Substitutions in a minibinder against V-type ATP synthase subunit F

A phenylalanine on a loop between a helix and a strand marks one end of the binding site on V-type ATP synthase subunit F. The site continues across largely nonpolar strands to the helices beside them.

Target sequence: MPKYKIAVIGDKDSILGFKTIGVDTYPVTSSEEALAVLKKLAASDCGVIFLTEELAGELEDVVNELNKRFLPAVVLIPNSKGTLGIGIDQIKKNVEKAIGADILFRKEG

The starting binder had 89 residues and four helices: MSLEEKLEEVAELLLEAQDILFEIYPDHPNVVYSSIMQAFGGLAYGAAIADGSSRAEAMAVFMAVVRAYLETIDDEDDREAYLRLLDEP

Modelled complex:
């Protein structure tokens, strides 16, 4: 297996701890900065990108397009202030989103 | 590279990501499970679409990957809670 880099993008406080365990950290202050870093990392040998969920929400279309590629894997993390966007409710929403697309064509099943 | 080979490679990377998240969030395992599950499901769905699957086929891949991941959760109470979410409409 080729070696892949692992990176994290987010506000400084949310990503501080990742640096101590060998993750390349990219502190950003806006979704515009985050987009620029995402594009740079997607063109590199990066295998995993951790991204704070607030920024991911602002960049939803880009994250969805990255998910259609083989790599990198985008993994959402909470902001330092705590978040309610990750957890059982978010899993339900993702399942419902996938099922909802299927419901539109469900007359046969 | 086949869809199965792509998913295997991604799974190895996401398990490394899971280990990292447990180091960062040792007291909040549900944050870790949710983050990894969403990544697995999203990547599985997206990869299936890119590989030419219909939306229905991609949704089946999404559900299979998410269920397989949830079955790896060591904490019995957490595992049962998450699997129940998939079985309840």
């Amino acid at each position: 297996m080729p070696k892949y880099k692992i990176a994290v993008i987010g506000d400084k406080d949310s990503i501080l701890g990742f640096k101590t365990i060998g993750v390349d950290t990219y502190p950003v202050t806006s979704s515009e900065e985050a987009l620029a870093v995402l594009k740079k990392l997607a063109a590199s040998d990066c295998g995993v990108i951790f991204l704070t969920e607030e920024l991911a929400g602002e960049l939803e279309d880009v994250v969805n397009e990255l998910n259609k590629r083989f790599l990198p894997a985008v993994v959402l993390i909470p902001n330092s202030k705590g978040t309610l966007g990750i957890g059982i409710d978010q899993i339900k929403k993702n399942v419902e989103k996938a099922i909802g697309a299927d419901i539109l064509f469900r007359k046969e099943g | 590279m086949s869809l199965e080979e792509k998913l295997e490679e991604v799974a190895e990377l996401l398990l490394e990501a899971q280990d990292i998240l447990f180091e960062i969030y040792p007291d909040h395992p549900n944050v870790v499970y949710s983050s990894i599950m969403q990544a697995f499901g999203g990547l599985a769905y997206g990869a299936a679409i890119a590989d030419g699957s219909s939306r229905a086929e991609a949704m089946a891949v999404f559900m299979a990957v998410v269920r397989a991941y949830l079955e790896t959760i060591d904490d019995e109470d957490d595992r049962e809670a998450y699997l129940r979410l998939l079985d309840e409409p």

All structures were modelled, and each gain or loss in binding was a computed prediction that no measurement confirmed. Each variant was compared with the parent sequence, meaning the best design up to that point.

1. A17M with Y25M gave a large predicted loss. In the parent sequence, A17 on binder helix 1 lay against target F50, and Y25 in the following loop rested on target P78. The variant could not be placed reliably on the target, so its contacts were unknown. A long methionine may have crowded F50, or removing the ring may have left P78 unsupported, but the two effects could not be separated. Neither substitution was kept.

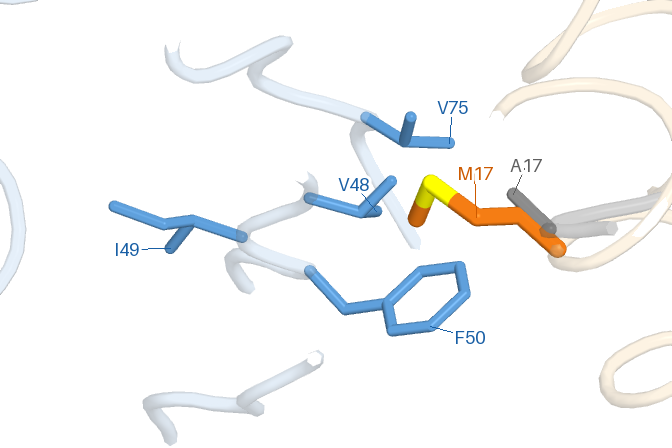
A17M laid onto the parent's pose, with the old side chain in gray, the new one in orange and target V48, I49, F50 and V75 in blue. Throughout, dashed lines are the polar contacts of just the one model drawn; the description keeps to bonds found in a majority of the models.

2. L21I with G46Y left predicted binding about the same. Isoleucine on helix 1 met target F18 and F50, as leucine had. On helix 2, tyrosine lay against target N67 and K68, which glycine had only grazed. Elsewhere, binder L13 gained target V48, while binder I20 lost target I21 and binder M59 lost target A98. The gains and losses may have cancelled, and the parent sequence stood.

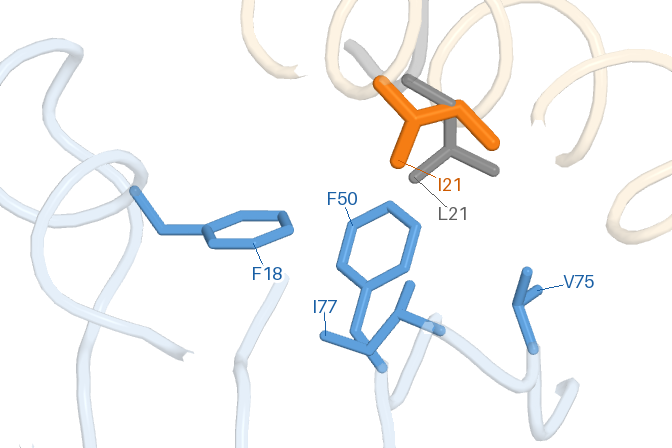
L21I beside target F18, F50, V75 and I77.

3. With I20E and S34Y, the modelled interface deteriorated sharply. Binder I20 had occupied a nonpolar pocket formed by target I6, F18, I21, V23 and F50. S34 on helix 2 had touched target I86 and G87 and hydrogen-bonded to the G87 backbone. No dependable pose emerged for the variant, which was dropped. Burying a carboxylate in that pocket was a likely cost, although a bulky tyrosine against the target backbone could also have contributed.

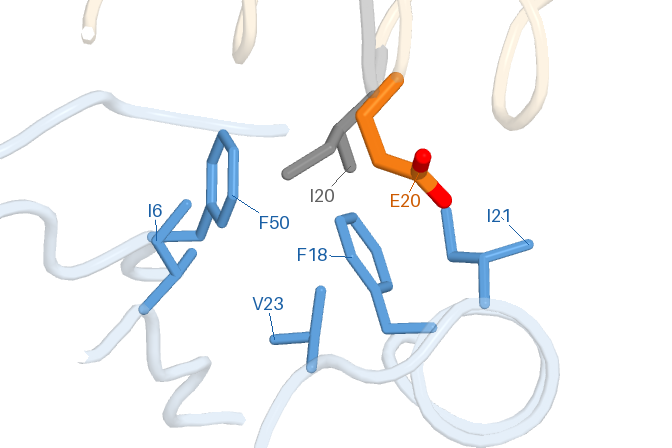
I20E laid onto the parent's pose, among target I6, F18, I21, V23 and F50.

4. L13F and A17L, both on helix 1, were computed to be neutral together. L13 had contacted target Y4 and G47, whereas phenylalanine reached P2, Y4, I6 and V48. Leucine at position 17 stayed on target F50. The binder shifted, and among other changes its E9 gained a salt bridge to target K3 while its I20 lost target I6 and F18. The added bulk seemed to trade one set of contacts for another, and it was not carried forward.

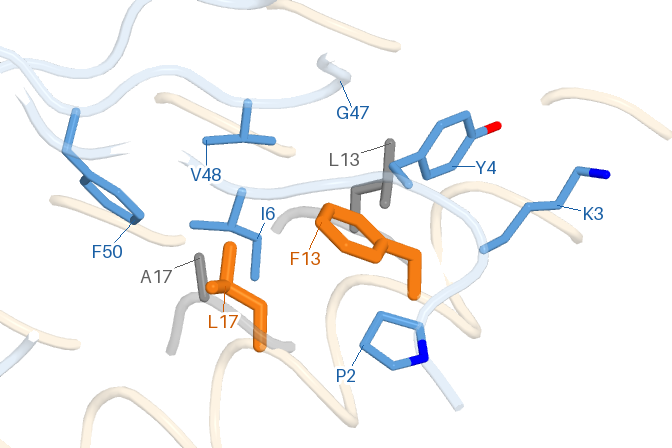
L13F and A17L with target P2, Y4, I6, G47, V48 and F50.

5. The predicted effect of V10I with I20G was strongly negative. Binder position 10 kept target F70 but lost L71. Glycine at position 20 gave up the pocket around target F18 and F50, retaining only a faint contact with I21. The emptied pocket was the likelier cause, perhaps compounded by glycine's low helix propensity, although neither substitution was tested alone. Both were discarded.

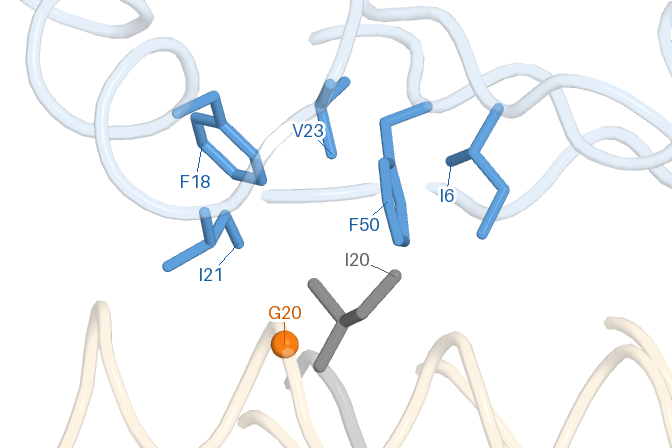
I20G facing target I6, F18, I21, V23 and F50.

6. Y25F with Y82L produced no appreciable predicted change. Phenylalanine still rested on target P78, and leucine on helix 4 took over the contact with target I88. Peripheral differences included a hydrogen bond from the backbone of binder P89 to target K92. Neither tyrosine hydroxyl appeared essential against these nonpolar partners. The parent sequence was retained.

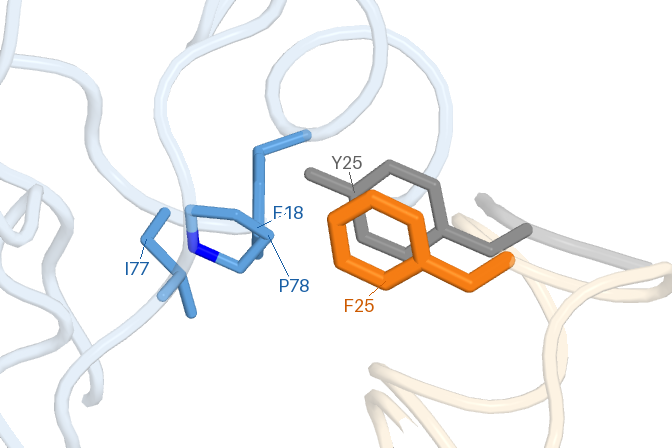
Y25F near target F18, I77 and P78.

7. L43K alone gave a predicted gain. Leucine on helix 2 had touched only target A73. Lysine kept that contact, added target N67, and hydrogen-bonded to the backbone of target L66, R69, F70 and P72. Binder A50 also picked up target K68, while binder M59 lost target A98. Where a helix ends in a loop, backbone carbonyls often lack partners, and the lysine's ammonium group probably satisfied them while its aliphatic stem preserved the packing. This variant became the parent sequence.

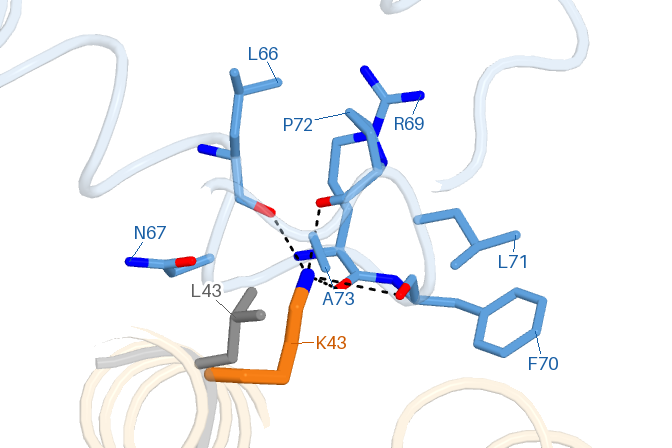
L43K with target L66, N67, R69, F70, P72 and A73.

8. The modelled interface improved with M59R and F62A on helix 3. M59 had no persistent target contact in the parent sequence, whereas arginine lay against target I99. Position 62 moved from target V95 to I99 as it shrank to alanine. Farther away, binder H28 and V31 both gained target L84. Removing the ring may have let this part of the target settle differently, but neither substitution could be credited separately. Both were carried forward.

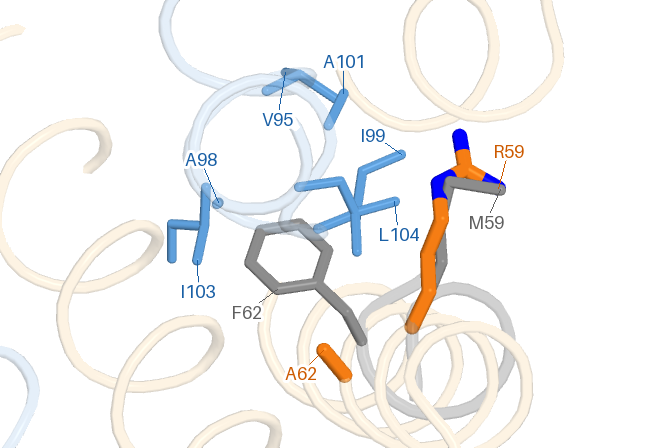
M59R and F62A alongside target V95, A98, I99, A101 and L104.

9. H28Q with Y82F made little difference to predicted binding. The binder's loop histidine had touched target L84, and glutamine found no lasting partner. Phenylalanine kept the contact that Y82 now made with target I91. The backbone of binder E88 and P89 gained hydrogen bonds to target K92, possibly offsetting lost packing on L84 and a lost hydrogen bond from binder S34 to target N94. The pair was set aside.

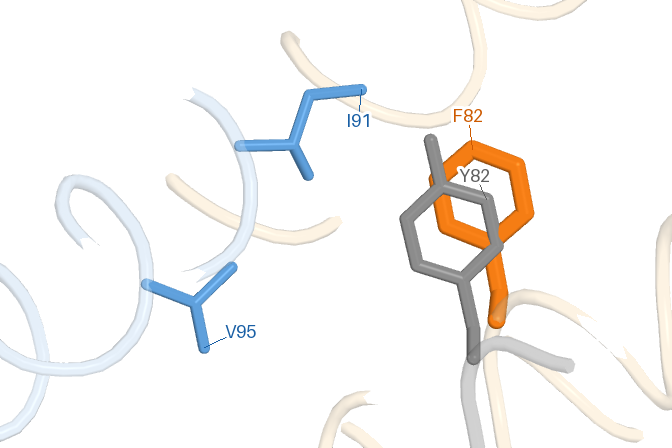
Y82F next to target I91 and V95.

10. For V10L with Q38L, the predicted effect was negligible. Position 10 stayed on target F70. On helix 2, Q38 had touched target N94, and leucine extended that contact to K97 and A98. Leucine can suit an alanine methyl group and a lysine stem, but the broader contact brought no computed advantage, for reasons the contacts did not reveal. Neither substitution was adopted.

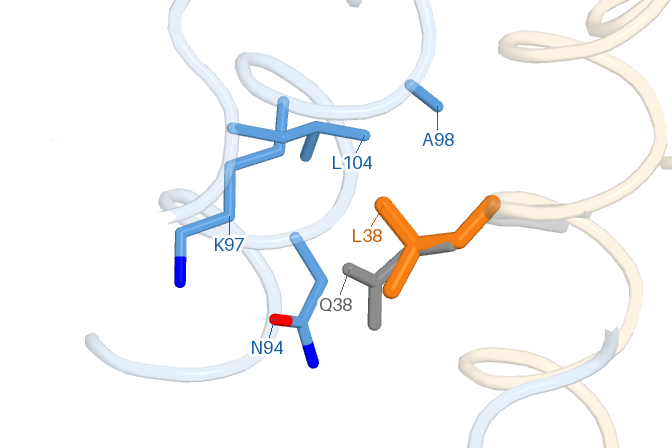
Q38L with target N94, K97, A98 and L104.

11. E9V was computed to be about neutral. Glutamate on helix 1 had formed a salt bridge with target K3 and a hydrogen bond to Y4, and had leaned on F70. Valine retained only the F70 contact. The polar interactions were probably worth little overall, as is common where water competes for the same groups. The parent sequence kept E9.

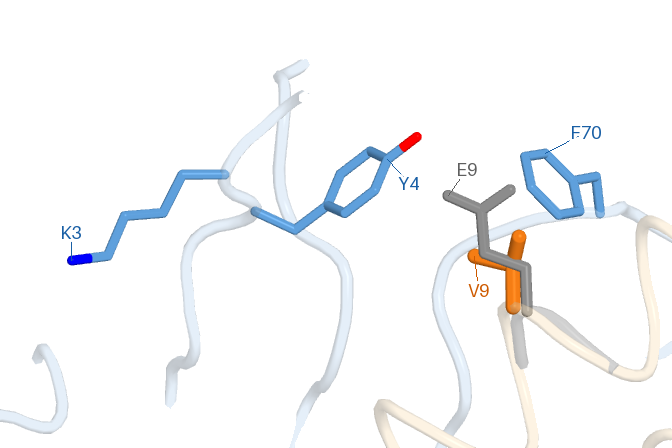
E9V beside target K3, Y4 and F70.

12. M63K with A81L had a positive predicted effect. Lysine on helix 3 lay against target I99 as methionine had, presumably through its methylene groups. On helix 4, A81 had made no consistent contact, whereas leucine reached target I88. Along helix 2, binder N30 gained target I86, binder S34 packed against target N94, and binder Q38 moved from N94 to target K97. The new nonpolar contact at position 81 was a plausible explanation, though no variant isolated it. Both substitutions entered the parent sequence.

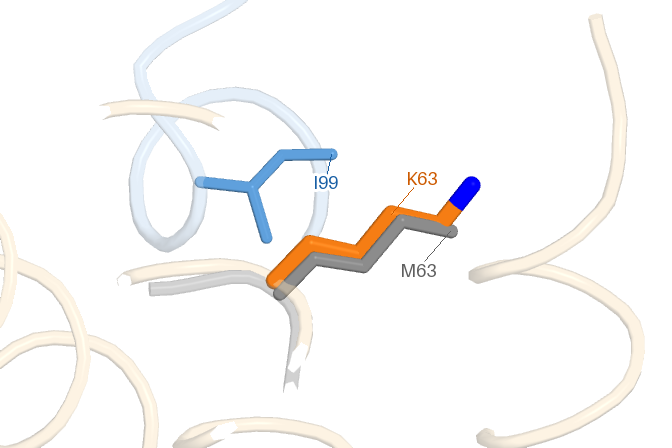
M63K and target I99.

13. The modelled interface held level with I49D and R59N. I49 on helix 2 had scarcely reached target K68, and aspartate formed a salt bridge with it. R59, which now lay against target G100, gave way to an asparagine that hydrogen-bonded to the backbone of I99 and G100. Binder M1 lost target F70, and binder A47 lost its backbone hydrogen bond with target N67. Those losses and the cost of desolvating polar groups may have absorbed any benefit. The pair was not kept.

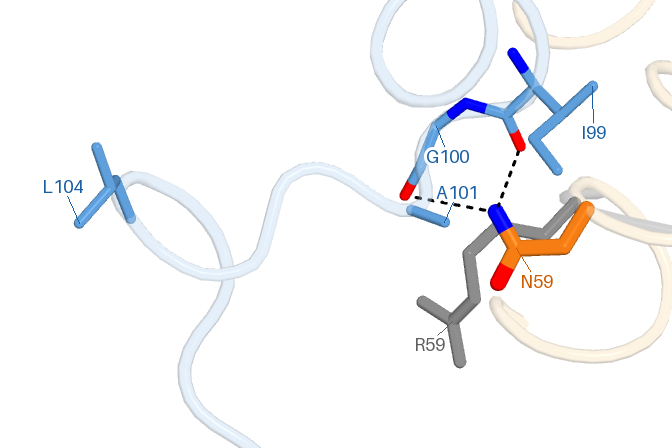
R59N near target I99, G100, A101 and L104.

14. The reversion K43L was computed to be unfavorable. Leucine still touched target N67 and A73, but its side chain could not hydrogen-bond to the backbone of L66, R69, F70 and P72. Binder V10 also lost target F70, and binder I20 lost target I21. Together with variant 7, this suggested that the lysine's polar tip supplied something that packing alone could not. K43 stayed.

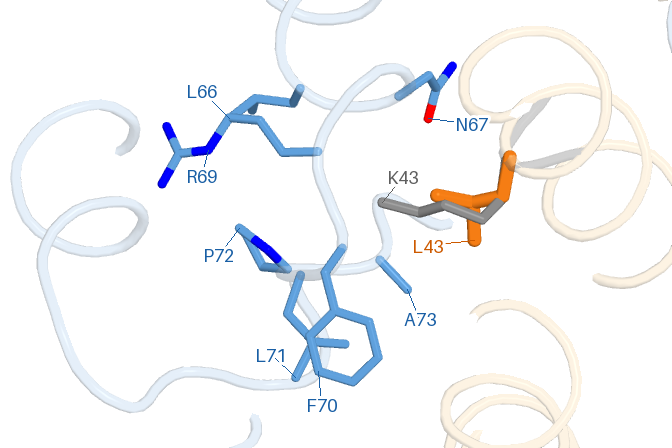
K43L with target L66, N67, R69, F70, P72 and A73.

15. A predicted loss followed H28L with G46D. Binder position 28 moved from target L84 to T83, and aspartate pressed against target N67 and K68, which glycine had hardly reached. Binder L14, I20 and Y25 lost target A73, I21 and L84, respectively. Tyrosine had been tolerated at position 46 in variant 2, as had loss of the L84 contact in variant 9, so neither bulk nor that contact offered a simple explanation. A poorly solvated aspartate was possible, but the cause remained unresolved. Both substitutions were dropped.

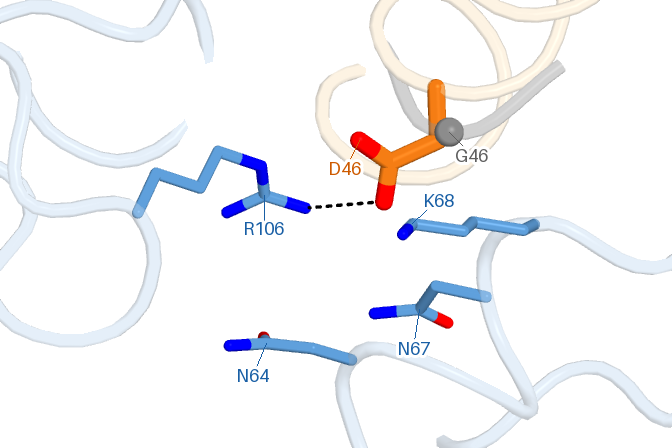
G46D among target N64, N67, K68 and R106.

16. E9F with R59M brought neither a predicted gain nor a loss. Phenylalanine exchanged the glutamate's polar bonds to target K3 and Y4 for packing against Y4, and it kept F70. Methionine met target A101 and L104 in place of G100. Binder L13 lost target Y4 and L71, so the new ring may only have displaced a neighbor's contacts. The parent sequence was unchanged.

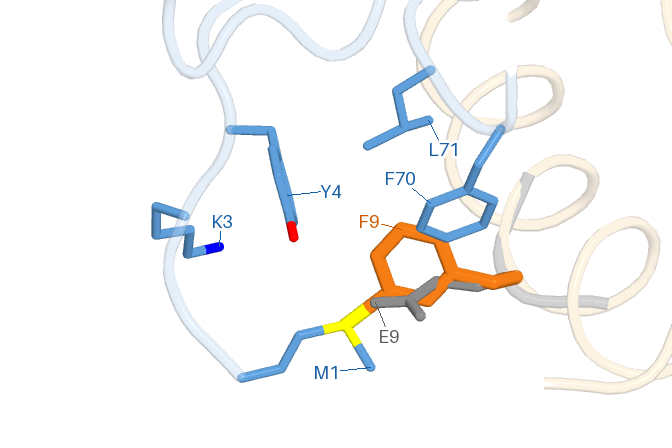
E9F with target M1, K3, Y4, F70 and L71.

The best design overall was variant 12, which carried L43K, M59R, F62A, M63K and A81L. It showed a large predicted gain over the start, and its interface was modelled with confidence.

Final sequence: MSLEEKLEEVAELLLEAQDILFEIYPDHPNVVYSSIMQAFGGKAYGAAIADGSSRAEARAVAKAVVRAYLETIDDEDDRELYLRLLDEP

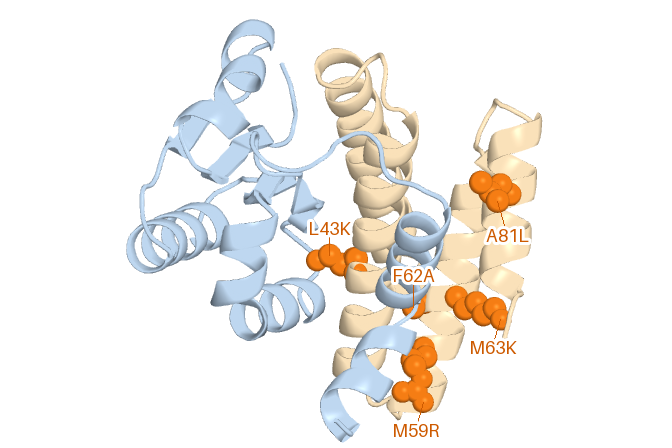
The final complex, with the target in pale blue, the binder in pale orange and the side chains that differ from the start as orange spheres.

The predictions favored a nonpolar face on binder helix 1, with A17, I20, L21 and I24 covering the patch around target F18 and F50, and V10 and L13 lying near target F70 and Y4. They also favored lysine at binder position 43, donating hydrogen bonds to the target backbone between L66 and P72. This was the best-supported preference, because it was tested alone in both directions. Against the target stretch from I88 to G100, they favored a small A62, the long side chains of R59 and K63, and a nonpolar L81, although these were assessed in pairs and position 59 also accepted asparagine and methionine.

Binder positions 9, 38 and 82 tolerated other side chains, and extra contacts or a new salt bridge did not reliably improve predicted binding. The predictions argued against leucine at position 43 and, from paired substitutions only, against a charge or glycine at position 20, A17M with Y25M, and H28L with G46D.